The target is an LNS2/PITP domain-containing protein from Pseudomonadota, and the sequence used here may represent a single domain of it.

Target sequence: MRLFAFAAMALGVSGCAQVPPAEVPPTSATQHHVVVLDIDGTLTPNNADVFEPRPSAAEAVGALSKKGYKIVYVTTRIPLFQSMLPKWLQDNGFPDGSSLHIAQTSEERADPSDFKAGILALYSQKGWSLDYAYGDSSTDFTAYAKAGIPREHVFALKRRDAKVCQDGAYQACLDGWSEHLPYIEREIPSAR

The binding site is formed mostly by loops, with a helix alongside. The binder, a 64-residue minibinder, meets it with two helices and a C-terminal loop.

Starting design: QSNLTPAERQREMKRLARRLEVLLPIIMANPGNRRAPRTFRRLTIRYLRLLAEAAGFDNYNPDQ

The predicted pose of the binder on its target:
């Protein structure tokens, strides 16, 4: 027992820790509204380009944050590529990086819509209003619909080199974030 | 399809994972390095295709 505990402590992870599950905070006096974001294909161009932020993505998400929305990231990214995410969000100027929810098990990754809808249900249980959501895959749009986000408040990102967005309930298929900046400014109400 | 048997696929995925694990900290520590991210991307595409095959999906394109 003592030798096993010492060996486990000596083999403890340093600098390579997996990203632990994030907690869902209650609403605060100053914040009640959420914008939900997928990562791969939504903030990156596709599932392979994991270091590349989409042009204008951080600017767009920052504009939503400045309007008073809490930014909530939900992803089923595989374990091999998870450890970079907190630093990647910070280095690329994405706000609210502590609200990062990553699938923890193979079962969760095998059913992305159920995993994401489950996280969003926890936000609703804690008193948050889920106002807008962004994704690139049909499982995102299924999760957002299950969570009760109206399709008029859901936006799809078209993956790089794709001809169309994937099927789902959304208002618009975006070619990128820069075309969406005027909508954020003019149409999305302040959450303050 | 890779045309690999399940055992060959598992071995190739382990080989790719080891290479990716070596590259990841190098890229994170050296943001100006352009060569390591290109290598990482190439290996990632192959790894993700093999992972999709193991899950029963064919012709998965992680770069689309």
């Amino acid at each position: 027992m003592r030798l096993f505990a010492f060996a486990a402590m000596a083999l403890g992870v340093s600098g390579c820790a997996q990203v632990p599950p994030a907690e869902v905070p209650p609403t605060s006096a100053t914040q009640h509204h959420v914008v939900v974001l997928d990562i791969d294909g939504t903030l990156t161009p596709n599932n392979a380009d994991v270091f590349e932020p989409r042009p204008s993505a951080a600017e767009a998400v920052g504009a939503l944050s400045k309007k008073g929305y809490k930014i909530v990231y939900v992803t089923t990214r595989i374990p091999l590529f998870q450890s970079m995410l907190p630093k990647w969000l910070q280095d690329n100027g994405f706000p609210d990086g502590s609200s990062l929810h990553i699938a923890q098990t193979s079962e969760e990754r095998a059913d992305p819509s159920d995993f994401k809808a489950g996280i969003l249900a926890l936000y609703s249980q804690k008193g948050w209003s889920l106002d807008y959501a962004y994704g690139d895959s049909s499982t995102d749009f299924t999760a957002y619909a299950k969570a009760g986000i109206p399709r008029e408040h859901v936006f799809a990102l078209k993956r790089r080199d794709a001809k169309v967005c994937q099927d789902g309930a959304y208002q618009a298929c975006l070619d990128g974030w820069s075309e969406h900046l005027p909508y954020i400014e003019r149409e999305i109400p302040s959450a303050r | 399809q890779s045309n690999l048997t399940p055992a060959e696929r598992q071995r190739e995925m382990k080989r790719l994972a080891r290479r990716l694990e070596v590259l990841l900290p190098i890229i994170m520590a050296n943001p100006g390095n352009r060569r390591a991210p290109r290598t990482f991307r190439r290996l990632t595409i192959r790894y993700l295709r093999l992972l999709a095959e193991a899950a029963g999906f064919d012709n998965y394109n992680p770069d689309q």

On the target, F51, I78, L80, F81 and M84 provide a hydrophobic surface, while N46, N47, D49, R159 and R160 offer polar and charged groups. All structures and effects on binding described here are computed, so they are plausible estimates rather than measurements. Each mutant is made from, and compared with, the best design so far, called the working design.

## Mutant 1: T44S

T44, in the binder's second helix, rests against A48 and F81 of the target. With serine in its place, the mutant scores about level with the working design and is not carried forward. S44 keeps the contact with F81 but loses A48, which suggests that the threonine methyl group contributes little.

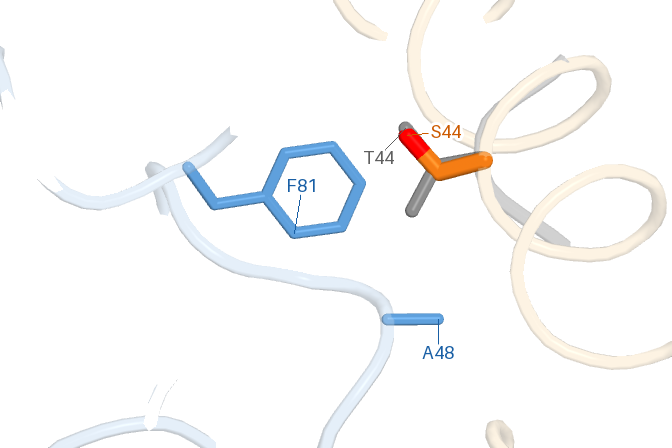
T44S is shown beside target A48 and F81, with the old side chain in gray, the new one in orange and target residues in blue. In every panel, a dashed line is a polar contact in that particular model; some don't hold up in repeat predictions, and the text doesn't count them.

## Mutant 2: Y47D

Y47D replaces a second-helix tyrosine that lies against target I78 and L80. The predicted effect is strongly negative, and the binder can no longer be placed reliably on the target. A short, charged side chain is probably a poor substitute for a ring covering these aliphatic residues.

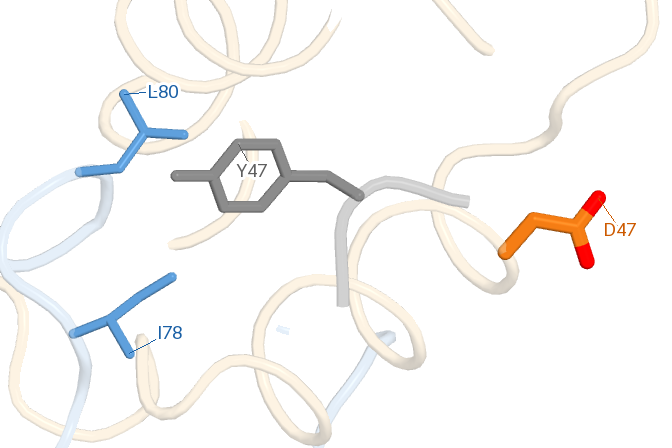
Y47D is laid onto the earlier design's pose, next to target I78 and L80.

## Mutant 3: Y47N

The same tyrosine, the partner of target I78 and L80, now becomes asparagine. This mutant scores far below the working design, with no dependable binding geometry. Since asparagine is neutral, charge alone is unlikely to explain the aspartate result, and the loss of a large nonpolar surface is a plausible common cause.

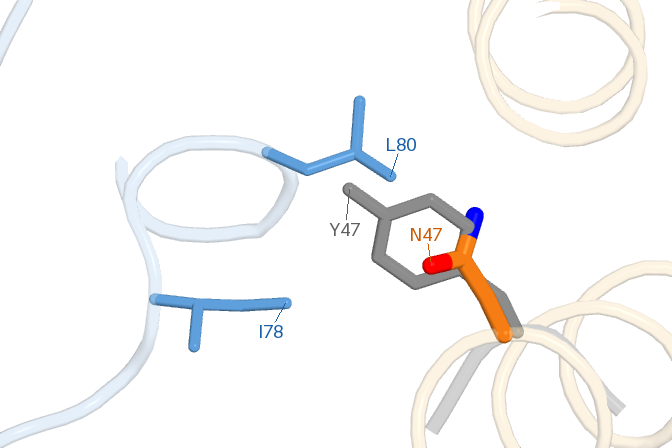
Y47N is superimposed on the earlier design's pose, with target I78 and L80 drawn.

## Mutant 4: L48Q

Binder L48, also in the second helix, touches target N47. Changing it to glutamine has a negative predicted effect and leaves the arrangement of the complex uncertain. Although glutamine could in principle hydrogen bond to an asparagine, the nonpolar bulk of leucine seems to suit this position better.

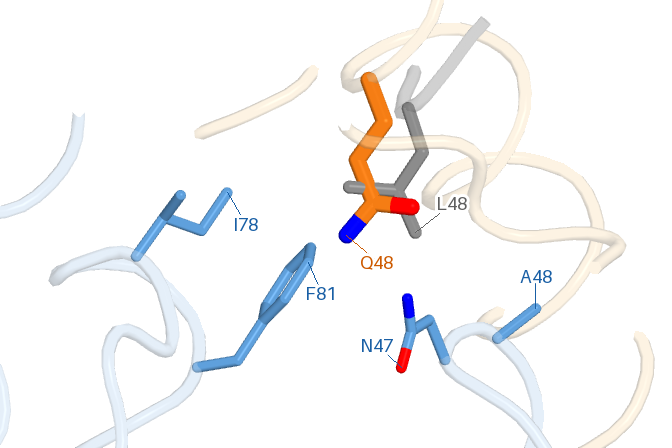
L48Q is shown among target N47, A48, I78 and F81.

## Mutant 5: Y47F

Y47F removes only the hydroxyl from the binder tyrosine that covers target I78 and L80. The mutant scores below the working design, and its placement is unresolved. The penalty is smaller than with aspartate or asparagine, suggesting that both ring and hydroxyl matter, although the tyrosine's contacts do not reveal what the hydroxyl does.

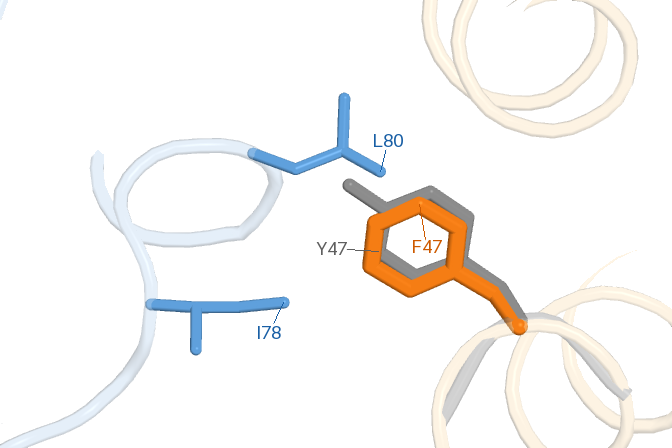
Y47F is overlaid on the earlier design's pose, beside target I78 and L80.

## Mutant 6: Y60F

In the binder's C-terminal loop, Y60 forms a hydrogen bond to target N47. The predicted effect of phenylalanine here is negative. No reliable model of the complex emerges, but phenylalanine lacks the hydroxyl needed for such a bond, which may help to anchor the loop.

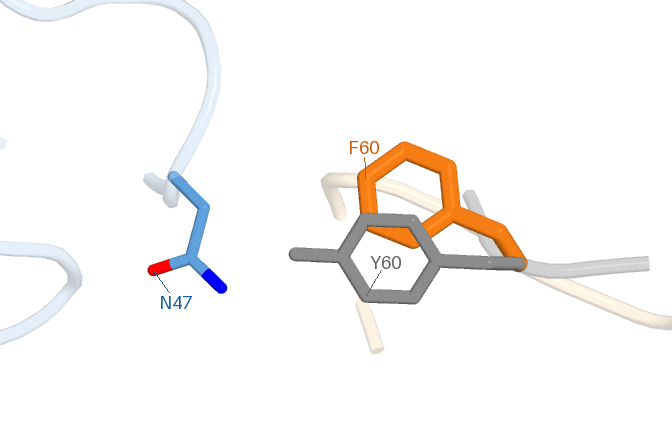
Y60F is shown with target N47.

## Mutant 7: L48G

L48G strips away the binder side chain that meets target N47. It scores below the working design, and its binding mode is uncertain. Glycine offers no side-chain packing and tends to destabilize helices; since glutamine also fares poorly, loss of the leucine's hydrophobic surface is the simpler shared explanation.

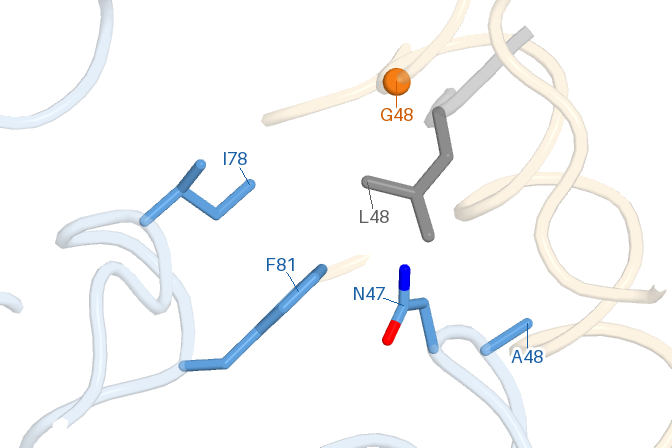
L48G is shown with target N47, A48, I78 and F81 around it.

## Mutant 8: R41A+D63E

This mutant alters second-helix R41, which forms a salt bridge with target D49, and loop residue D63, whose backbone hydrogen bonds to target N46. Together the substitutions have a negative predicted effect, and the binder has no well-defined position. Losing the salt bridge is a plausible cause, but it cannot be separated from lengthening the acidic side chain at position 63.

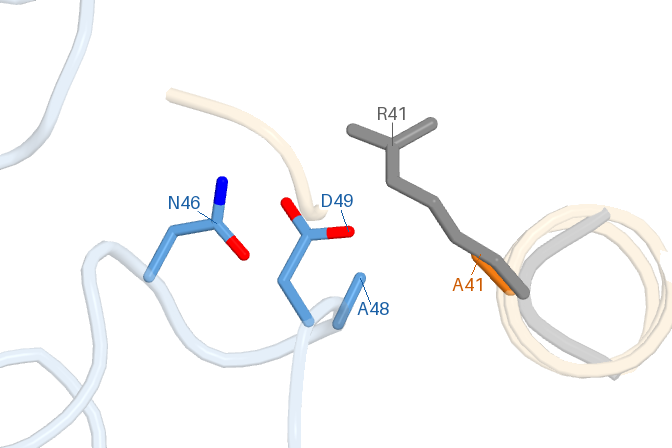
The R41A substitution is shown with target N46, A48 and D49.

## Mutant 9: L51W

Tryptophan replaces L51, a second-helix residue that only grazes target I78. The predicted effect is about neutral, so the starting sequence remains the working design. W51 makes fuller contact with I78, and binder L48 and Y60 gain packing against target A48 and N47, respectively. These gains may be offset elsewhere, as binder R41 approaches the like-charged target R160 and binder P62 loses its backbone hydrogen bond with target N47.

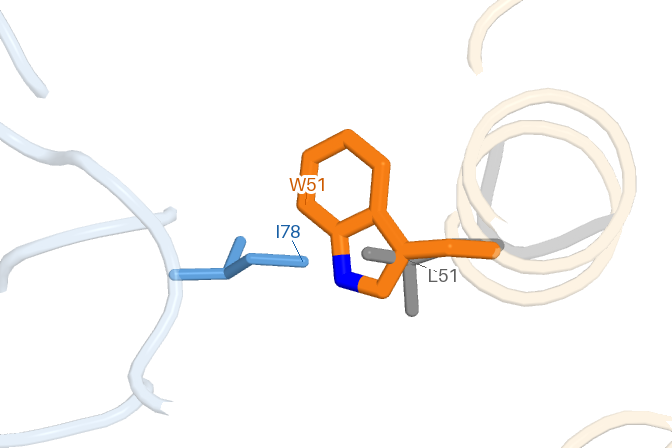
L51W is shown next to target I78.

## Mutant 10: I45F

Binder I45 sits against target A48 from the second helix. With phenylalanine there, the design scores below the working design and cannot be positioned with confidence. The rigid ring may be too bulky to fit beside this target loop.

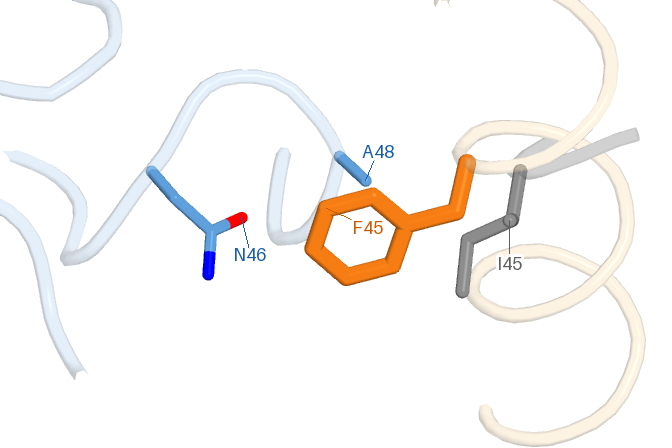
I45F is shown with target N46 and A48.

## Mutant 11: D63N

D63N exchanges a carboxylate for an amide at the binder loop residue whose backbone bonds to target N46. The mutant scores above the working design and takes its place. N63 hydrogen bonds to target N46 and to the backbone of target R160, against which it also packs. The likely advantage is that an amide can donate hydrogen bonds, which a charged aspartate side chain cannot.

Other contacts adjust as well. Binder P62 trades its backbone bonds with target N47 and A48 for packing against N46, and binder M28 reaches target W88. Binder L24 leaves target F51, while binder R41 comes close to the positive charge of target R160.

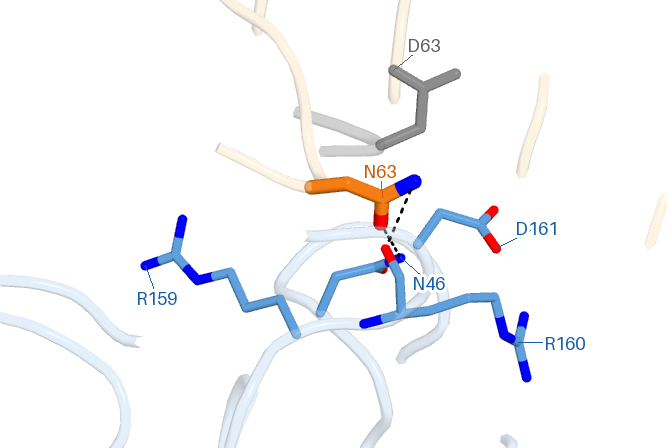
D63N is shown with the old binder laid onto the new pose, near target N46, R159, R160 and D161.

## Mutant 12: M28V

In the binder's first helix, M28 extends across target F51, M84, K87 and W88. Substituting valine has a negative predicted effect. V28 only brushes M84 and K87, and although binder L24 regains target F51, the short, branched side chain apparently cannot supply the reach of methionine.

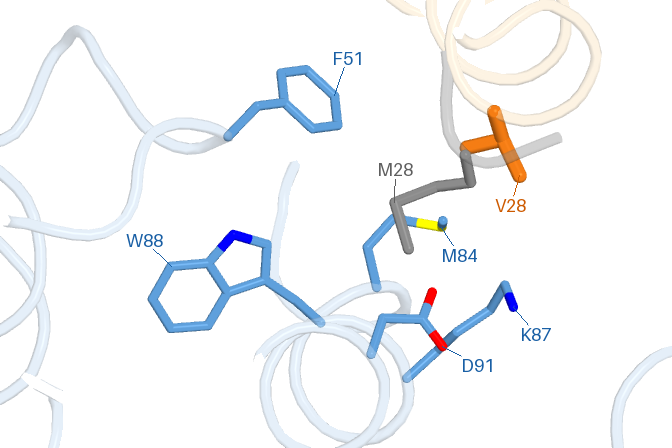
M28V is shown with target F51, M84, K87, W88 and D91.

## Mutant 13: E21R+L24V

Both substitutions fall in the first helix, where E21 touches target L80 and L24 touches target M84. Their joint predicted effect is positive, and both join D63N in the working design. R21 keeps L80 and adds target C16, while V24 contacts target F51 as well as M84. The longer arginine may offer more packing surface and the compact valine may fit more easily, but neither can be credited alone.

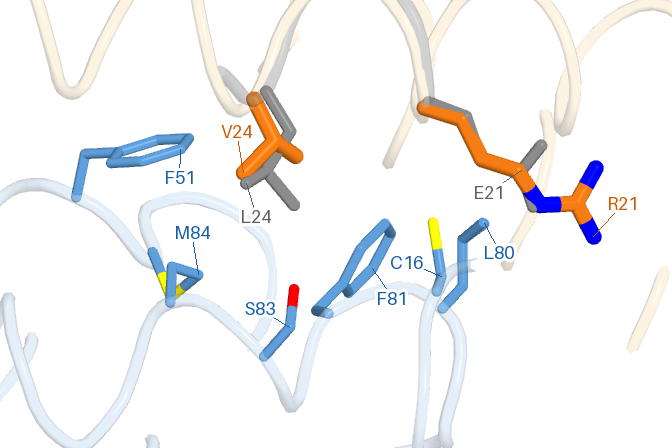
E21R+L24V is shown with target C16, F51, L80, F81, S83 and M84.

## Mutant 14: M28I

Isoleucine now replaces binder M28, which still spans target F51, M84, K87 and W88. The result scores far below the working design. I28 retains only F51 and loses the residues of the target helix. As with valine, a side chain branched close to the backbone seems unable to stand in for a long, flexible one.

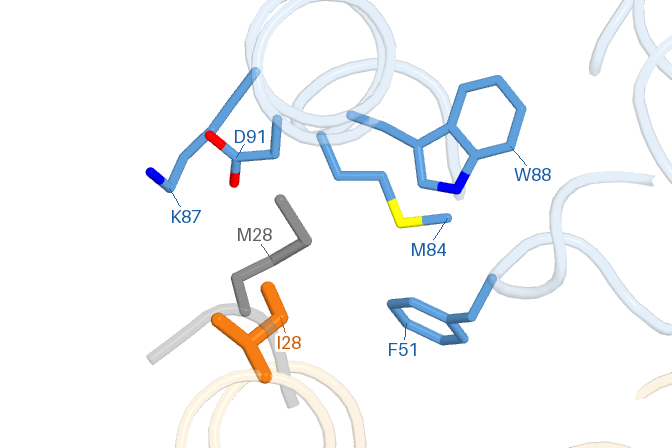
M28I is shown beside target F51, M84, K87, W88 and D91.

## Mutant 15: P37L

P37L changes a second-helix proline that has no consistent contact with the target. The mutant scores above the working design and is kept. L37 lies against target F51, the binder shifts on the site, and binder I45 loses contact with target A48. Added hydrophobic coverage of F51 is a likely reason for the gain, though removing a proline may also change the helix backbone.

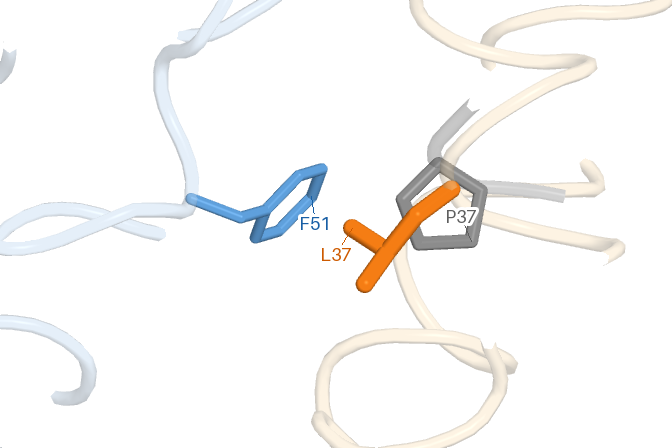
P37L is shown next to target F51.

## The resulting design

The best design overall carries E21R+L24V+P37L+D63N. It scores far above the starting design, and its interface is predicted with confidence.

Final sequence: QSNLTPAERQREMKRLARRLRVLVPIIMANPGNRRALRTFRRLTIRYLRLLAEAAGFDNYNPNQ

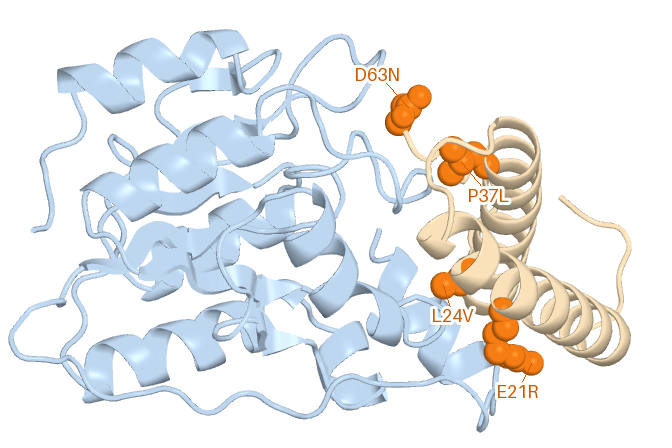
The whole final complex is shown with the target in pale blue, the binder in pale orange and the side chains that differ from the start as orange spheres.

The predictions favor a binder that covers the target's hydrophobic surface with closely fitting side chains. Around target F51, this means leucine at binder position 37 and a flexible methionine at 28 that also reaches M84, K87 and W88. Valine at 24 is favored in combination with arginine at 21. Binder A17, L20, I27 and F40 complete this face, although their roles are untested. In the second helix, tyrosine is preferred at 47, against target I78 and L80, and leucine at 48, against target N47. Binder positions 44 and 51 tolerate serine and tryptophan, respectively, without clear gain.

At the polar part of the site, the predictions favor side chains that can donate hydrogen bonds: binder Y60 for target N47, and binder N63 for target N46 and the R160 backbone. The salt bridge from binder R41 to target D49 is probably worth keeping, although its removal is tested only alongside another substitution. The changes to avoid, on this computed evidence, are above all short polar residues at binder position 47 and β-branched residues at 28, followed by loss of the hydroxyl at 47 or 60, glutamine or glycine at 48, and phenylalanine at 45.